User: The target is a YgjP-like metallopeptidase domain-containing protein from Bacillota.

Target sequence: MTLENGDILFYLGEKRILNVIREQRSRAKVKCVLDRILMWVPYEADYAFKRECLEKWYRKEALSLIEEKAGQFAESLAVHFENIRIKDQKSRWGSCSSKGNLNFNWRIIMAPEPVCDYVIIHELCHLIFMDHSVNFWNLVESACPRYQQYKKWLKENGKKLYPF

Starting nanobody, numbered sequentially along its chain: QVQLQESGGGLVQAGGSLRLSCAASGYDLSTSPVGWYRQAPGKEREFVAAIVGLGITVYADSVKGRFTISRDNAKNTVYLQMNSLKPEDTAVYYCAAYDLRLREFAYWGQGTQVTVSS

Computed backbone of the complex, before any changes:
Amino acid sequence: MTLENGDILFYLGEKRILNVIREQRSRAKVKCVLDRILMWVPYEADYAFKRECLEKWYRKEALSLIEEKAGQFAESLAVHFENIRIKDQKSRWGSCSSKGNLNFNWRIIMAPEPVCDYVIIHELCHLIFMDHSVNFWNLVESACPRYQQYKKWLKENGKKLYPF
Amino acid sequence: QVQLQESGGGLVQAGGSLRLSCAASGYDLSTSPVGWYRQAPGKEREFVAAIVGLGITVYADSVKGRFTISRDNAKNTVYLQMNSLKPEDTAVYYCAAYDLRLREFAYWGQGTQVTVSS
Repeated sequence: MTLENGDILFYLGEKRILNVIREQRSRAKVKCVLDRILMWVPYEADYAFKRECLEKWYRKEALSLIEEKAGQFAESLAVHFENIRIKDQKSRWGSCSSKGNLNFNWRIIMAPEPVCDYVIIHELCHLIFMDHSVNFWNLVESACPRYQQYKKWLKENGKKLYPF
Repeated sequence: QVQLQESGGGLVQAGGSLRLSCAASGYDLSTSPVGWYRQAPGKEREFVAAIVGLGITVYADSVKGRFTISRDNAKNTVYLQMNSLKPEDTAVYYCAAYDLRLREFAYWGQGTQVTVSS
């Protein structure tokens, strides 16, 4: 992907069409309007500049979206987490520390919404069971009945979350 | 100040049923995970069932389909309906309540004995 006009990106599994708007400016601006991601960049912006701007936008959206969803799910589960941190680690989509800090790869917000929700719910379940025992998976299943489909989706489609 | 009191244990024949109750004082059972653990002689305490949040229940595989956890918020009481009891269900059953700040089941009752004879 070269990050040019017409490139297809994803937000909660829904297509977003990239519109690159070149004008006289020093800083980029990124905004989602309907099915479009509008990116205003300097005339001279190269791929590296556009990539950094788009990643910053996705990270900001991910933090906001994941904090809102995690808050709603935590209320449903009657649990408490401390901090949410946004990461770009390829080894895992999320993690939970013993101190209640949640980490998420920002790229999960590109996945279909149920898959994104599954990752968040999975980490919240660690606030009750810190291991991957049968009890942990039973809790995940109770909180997210179709979780096996979403886990499978990530295994089979995780590369689609790396368009850039 | 938090106190949990179990009741309803006893001796029952295999295939029978019992309903355990756990009444709480100094703690609102509707606001945190609450559940049941059990400990058989010579074994470690094991998870049985819990209510997590609003209507989310979780069961150990060994009891799934036979046991049902429920909560009556008006009575500040959680129940464990135990059906199709087996000798291997024989244990002391403990009510446990979760502490949101400690992120663990921190409050425990004294336990109630359940004995299933063949």

Expert: The structures are computed, and every effect on binding is a prediction drawn from them, not a measurement.

User: The binder's Ile56, in CDR2, rests against target Leu77 and Ser142. Is predicted binding better after Ile56Ala, or not?

Expert: Not. It's far worse, with no reliable bound arrangement. Alanine is probably too short to cover the target's nonpolar Leu77.

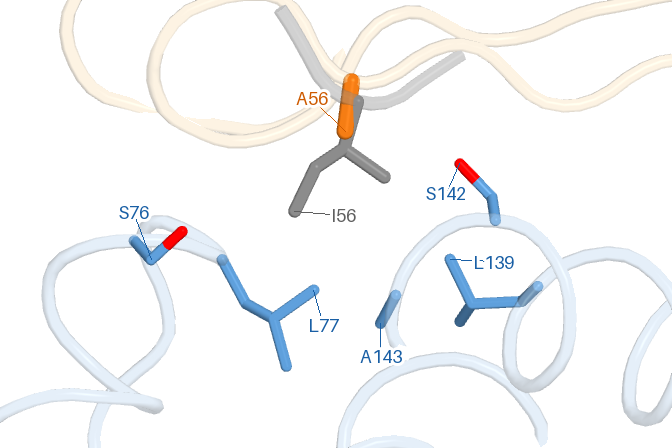
Ile56Ala near target Leu77 and Ser142, with the old side chain gray, the new one orange and target residues blue. These views use one predicted model apiece and draw its polar contacts as dashes; only those that persist from model to model count as bonds in the text.

User: Ser32 in CDR1 grazes target Ala78. Is modelled binding worse or better with Ser32Tyr?

Expert: Neither; about unchanged. Tyrosine also only brushes that alanine, so its ring seems to add little.

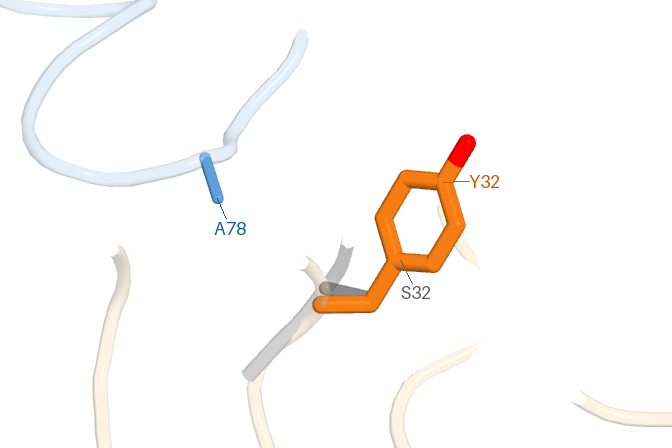
Ser32Tyr beside target Ala78.

User: Arg103 in CDR3 forms a salt bridge with target Glu82 and lies against target Lys99 and Gly100. Is the Arg103Val variant expected to hold on as well as before?

Expert: No, far less well, and it cannot be placed with confidence. Short, uncharged valine cannot form the salt bridge, a likely cause.

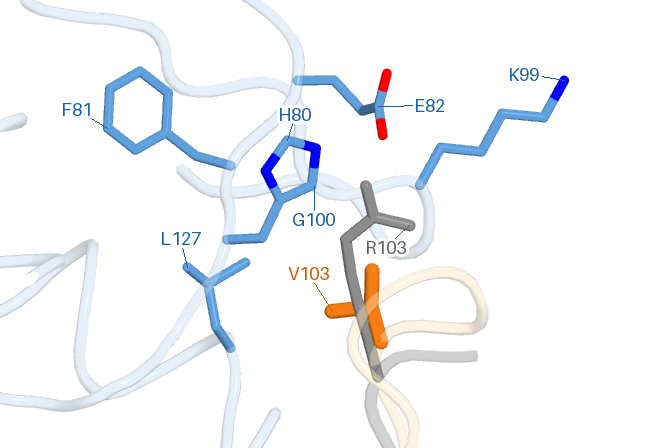
Arg103Val near target Glu82, Lys99 and Gly100.

User: Leu100 in CDR3 leans on target Val79. Weaker or stronger in the predictions: the binder with Leu100Asp?

Expert: Much weaker. No dependable complex emerges, probably because burying a charge against valine is costly.

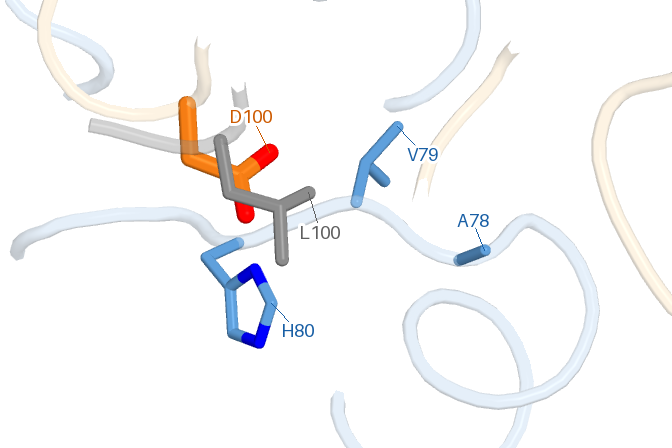
Leu100Asp near target Ala78, Val79 and His80.

User: The backbone of Tyr59 in CDR2 hydrogen-bonds to target Asn138. Would ordering Tyr59His give me a better predicted binder than I have now?

Expert: No, a roughly equivalent one. The bond persists, presumably because it needs no particular side chain, though binder Val52 loses contact with target Leu139.

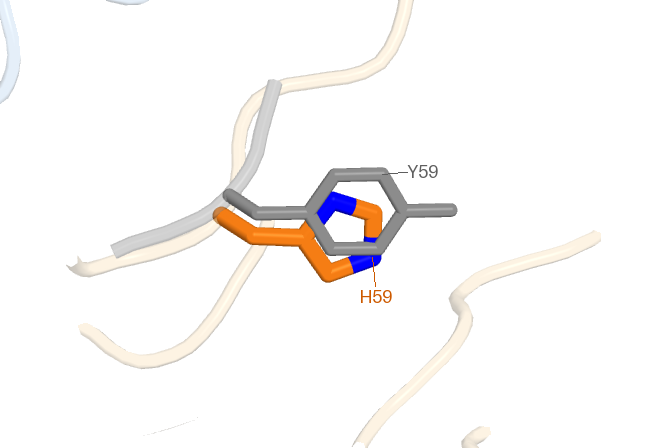
Tyr59His, with no target residue close enough to draw.

User: In CDR3, Leu100 meets target Val79, and Phe105 skims target Ile128. Is predicted binding better after Leu100Ser with Phe105Leu, or not?

Expert: Not. It's far worse, and the binder's placement is uncertain. Small, polar serine may give up useful nonpolar contact, but this trial cannot separate the replacements.

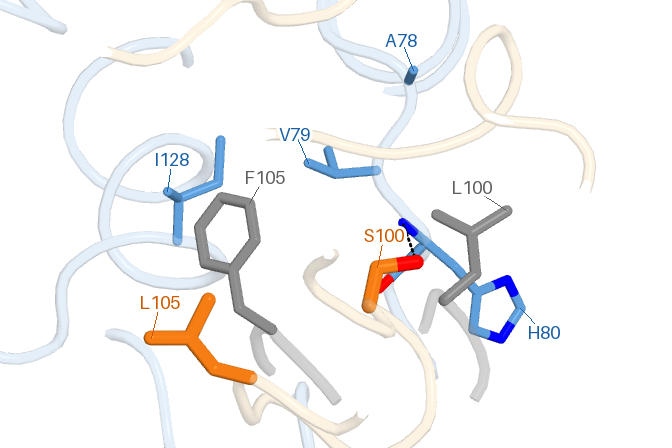
Leu100Ser and Phe105Leu near target Val79 and Ile128.

User: Binder Tyr59 bonds to target Asn138 through its backbone, and binder Arg103 pairs with target Glu82. Is modelled binding worse or better with Tyr59Ile plus Arg103Lys?

Expert: Worse, with no trustworthy structure to inspect. Lysine keeps the charge but may lack arginine's reach and hydrogen-bonding geometry. Isoleucine could also contribute.

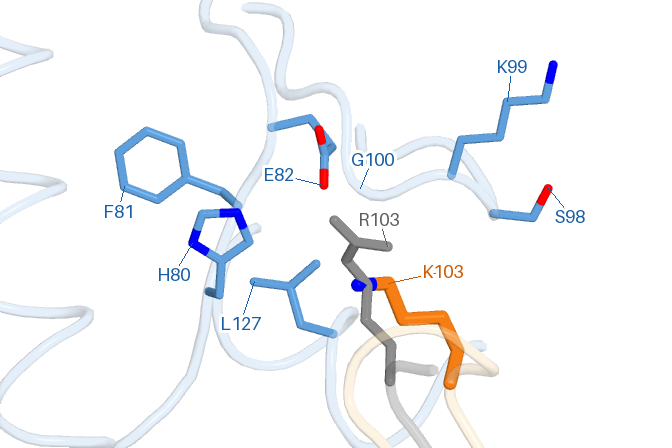
Arg103Lys near target Glu82, Lys99 and Gly100.

User: Thr31 in CDR1 only just reaches target Ala78. Is the Thr31Trp variant expected to hold on as well as before?

Expert: No, far less well, and no convincing complex appears. Tryptophan may be too bulky, but the contacts don't explain the loss.

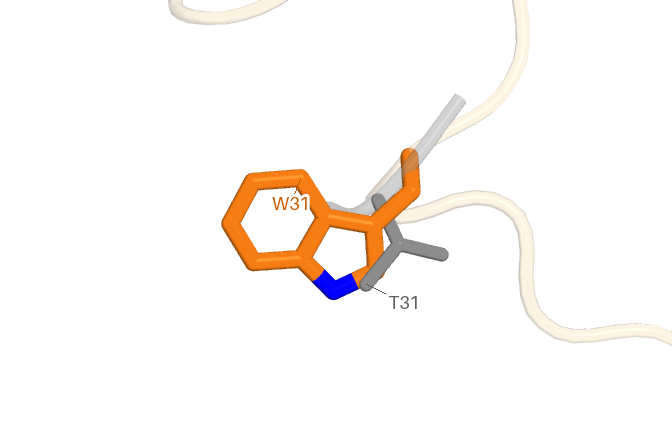
Thr31Trp, with no target residue near enough to show.

User: Back to binder Ser32, which grazes target Ala78. Weaker or stronger in the predictions: the binder with Ser32Ala?

Expert: Stronger, so this becomes the running best. Alanine makes the same faint contact, while binder Gly53 loses its backbone hydrogen bond to target Leu77. Neither accounts for the gain.

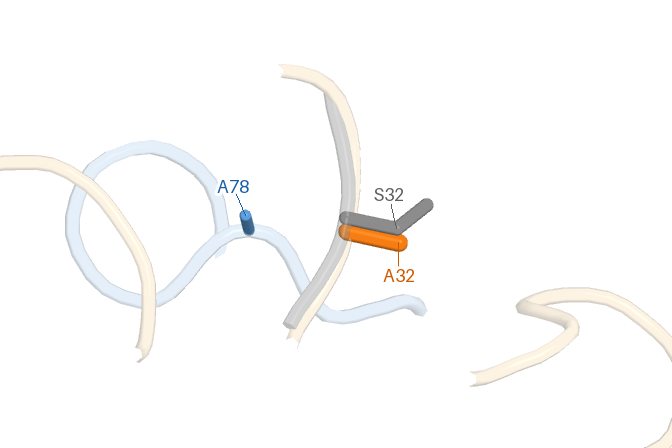
Ser32Ala beside target Ala78.

User: Gly53 in CDR2 now lightly touches target Ser76, Leu77 and Ala78. Would ordering Gly53Leu give me a better predicted binder than the running best?

Expert: No, a much worse one, with no reliable placement. There is probably no room for leucine so near the target's backbone.

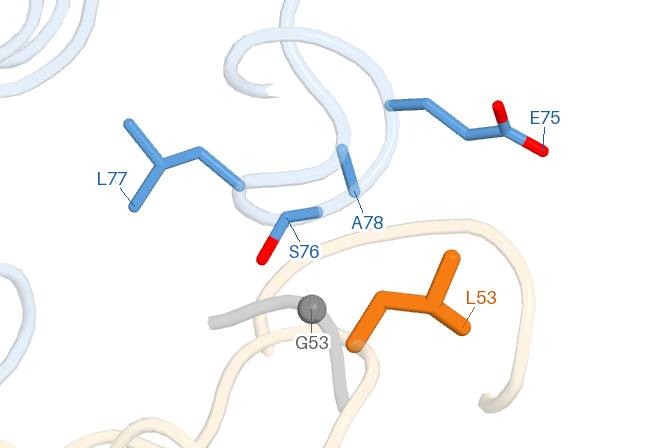
Gly53Leu near target Ser76, Leu77 and Ala78.

User: Binder Arg103 pairs with target Glu82 and now hydrogen-bonds to target Lys99's backbone, while binder Phe105 skims target Ile128. Is predicted binding better after Arg103Pro with Phe105Leu, or not?

Expert: Not. It's far worse, and the complex is uncertain. Proline can make neither of those polar interactions and may distort the loop, though Phe105Leu could share the blame.

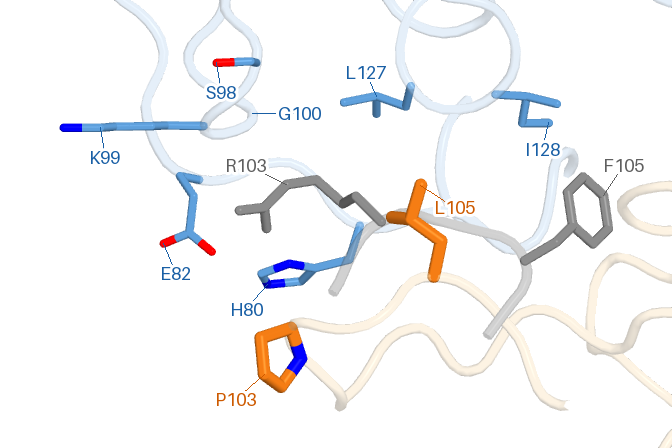
Arg103Pro and Phe105Leu laid onto the earlier design's pose, near target Glu82, Lys99 and Ile128.

User: In CDR2, Val52 sits against target Leu77, Ile128 and Leu139, and Leu54 brushes target Ser76. Is modelled binding worse or better with Val52Met plus Leu54Asn?

Expert: Better, and both join Ser32Ala in the running best. Met52 meets the same nonpolar patch, while Asn54 nestles against target Ser76, hydrogen-bonding through both backbone and side chain. Binder Gly53 regains its bond to target Leu77, and binder Pro33 and Tyr98 gain contact with target Ala78 and Val79, respectively. Flexible methionine may fill the patch better while asparagine suits its polar edge, but neither is tested alone.

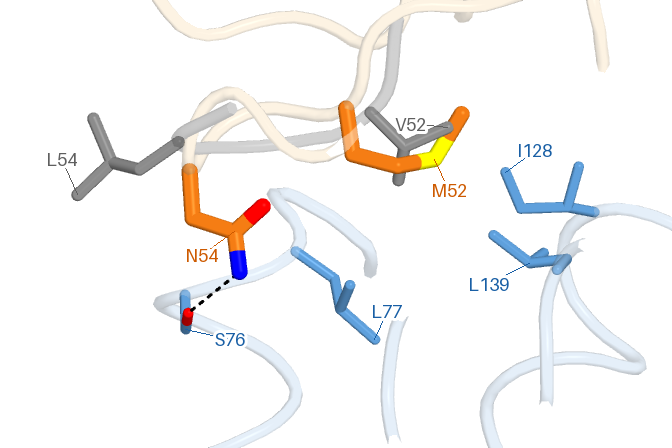
Val52Met and Leu54Asn near target Ser76, Leu77, Ile128 and Leu139.

User: The backbone of Thr57 in CDR2 hydrogen-bonds to target Ser142. Tyr98 in CDR3 contacts target Val79 and Ile128 and hydrogen-bonds to target Leu127's backbone. Is the variant with Thr57Lys and Tyr98His expected to hold on as well as before?

Expert: No, far less well, with no dependable bound arrangement. Histidine may be too short to reproduce tyrosine's bond, although the lysine could matter too.

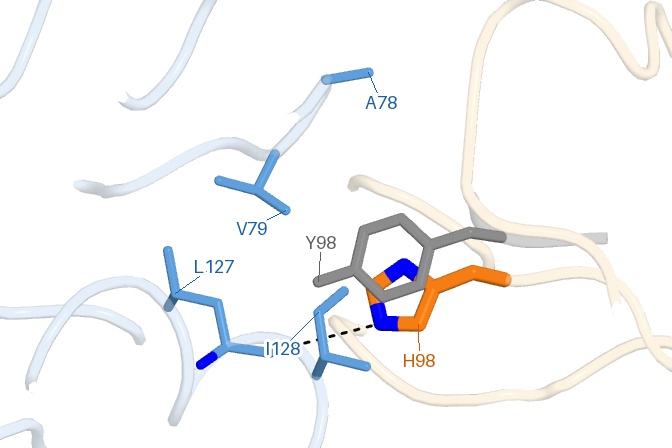
Tyr98His near target Val79, Leu127 and Ile128.

User: Pro33 in CDR1 rests on target Ala78. Weaker or stronger in the predictions: the binder with Pro33Leu?

Expert: Weaker. Leucine meets target Ile128 instead. Binder Tyr98 loses contact with that residue, and binder Ile56 with target Leu77 and Ala143, suggesting that the larger side chain unsettles the surrounding fit.

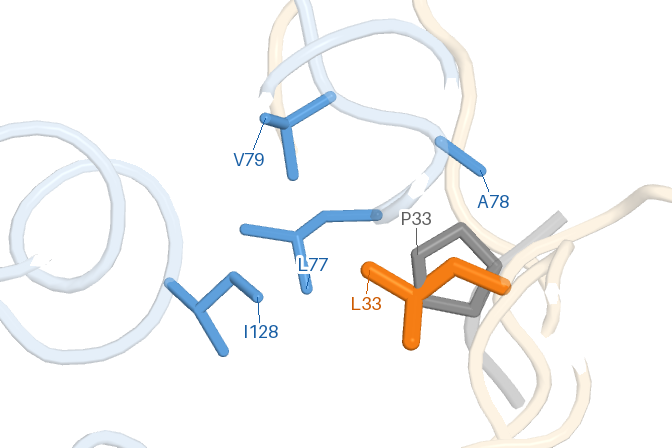
Pro33Leu near target Ala78 and Ile128.

User: Binder Tyr98 engages target Val79, Leu127 and Ile128, and binder Leu100 now lies against target Ala78, Val79 and His80. Would ordering Tyr98Leu with Leu100Pro give me a better predicted binder?

Expert: No, a much worse one. Leu98 keeps target Ile128 but loses Val79 and the bond to Leu127, while Pro100 only grazes target Ala78 and His80. Losing tyrosine's ring and hydroxyl may loosen the loop, but this trial alone cannot assign the cause.

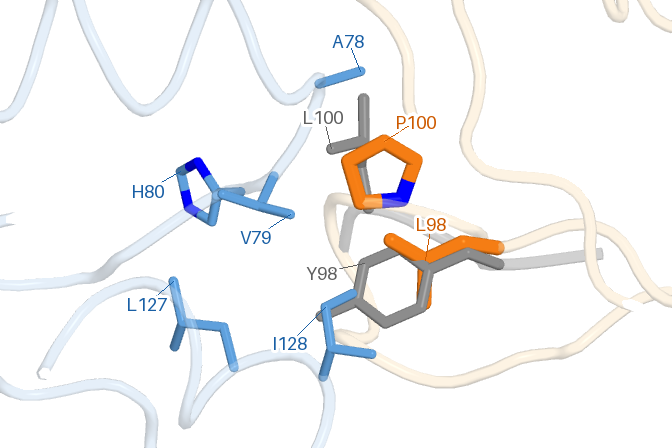
Tyr98Leu and Leu100Pro near target Val79, His80, Leu127 and Ile128.

User: Binder Ile56 contacts target Leu77, Ser142 and Ala143. Is predicted binding better after Ile56Thr, or not?

Expert: Not. It's far worse. Threonine keeps only target Ser142, and binder Tyr98 and Leu100 lose target Val79 and Ala78, respectively. Like the alanine trial, this suggests a need for nonpolar bulk here.

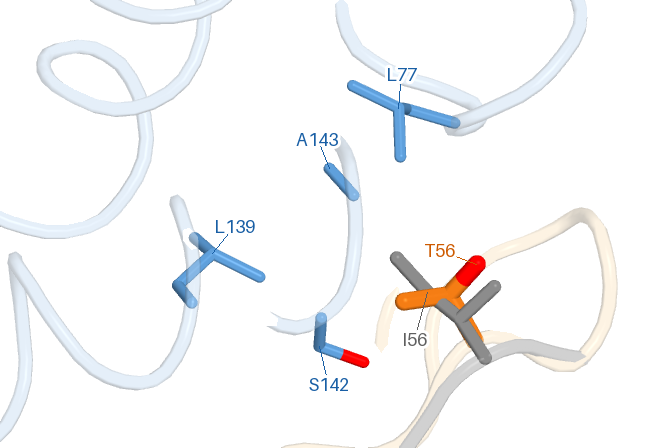
Ile56Thr near target Leu77, Ser142 and Ala143.

User: Binder Leu100 still rests against target Ala78, Val79 and His80. Is modelled binding worse or better with Leu100Pro alone?

Expert: Better, making this the running best. Proline keeps target Val79. Binder Arg103 gains packing against target Lys99 and loses it against His80 and Glu82, though the salt bridge remains. Proline may stiffen the loop while preserving nonpolar contact, unlike aspartate or serine. The earlier paired loss therefore points to Tyr98Leu, alone or in combination.

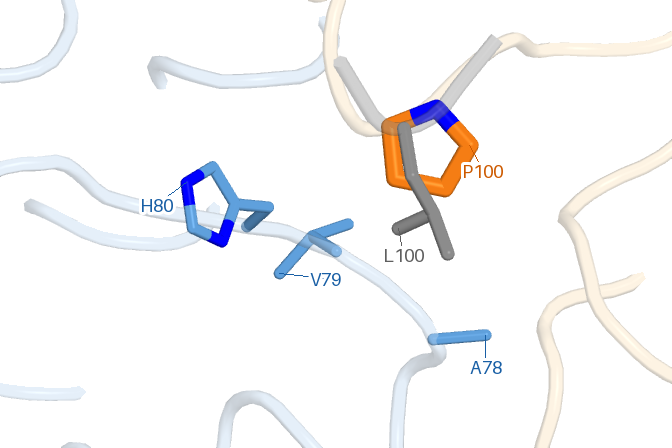
Leu100Pro near target Ala78, Val79 and His80.

User: Which design is best overall?

Expert: The one carrying Ser32Ala, Val52Met, Leu54Asn and Leu100Pro. It is predicted to bind far better than the start, with a confidently modelled interface.

Its sequence: QVQLQESGGGLVQAGGSLRLSCAASGYDLSTAPVGWYRQAPGKEREFVAAIMGNGITVYADSVKGRFTISRDNAKNTVYLQMNSLKPEDTAVYYCAAYDPRLREFAYWGQGTQVTVSS

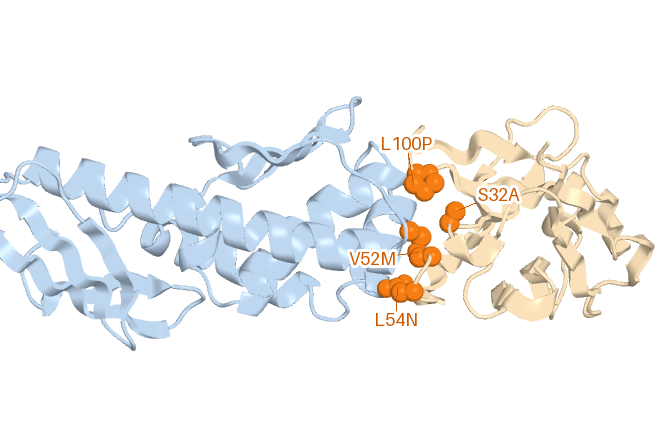
The whole final complex, with the target pale blue, the binder pale orange and side chains that differ from the start as orange spheres.

User: What does this target want from a binder?

Expert: The predictions favor nonpolar cover for target Leu77, Ile128 and Leu139, supplied by binder Met52 and Ile56. Alongside them, tiny Gly53 and polar Asn54 hydrogen-bond to target Leu77 and Ser76. In CDR1, they favor compact Ala32 and Pro33.

In CDR3, they favor Tyr98 reaching target Leu127's backbone, a nonpolar residue at 100, preferably proline, against target Val79, and Arg103 pairing with target Glu82. Binder Phe47, Val58, Asp61 and Arg101 also make contacts but are untested, while binder Thr57 and Tyr59 bond through their backbones.

The predictions argue against added bulk at binder positions 31, 33 and 53, small or polar side chains at 56, a negative charge at 100, and giving up Arg103 or, judging from paired replacements, Tyr98.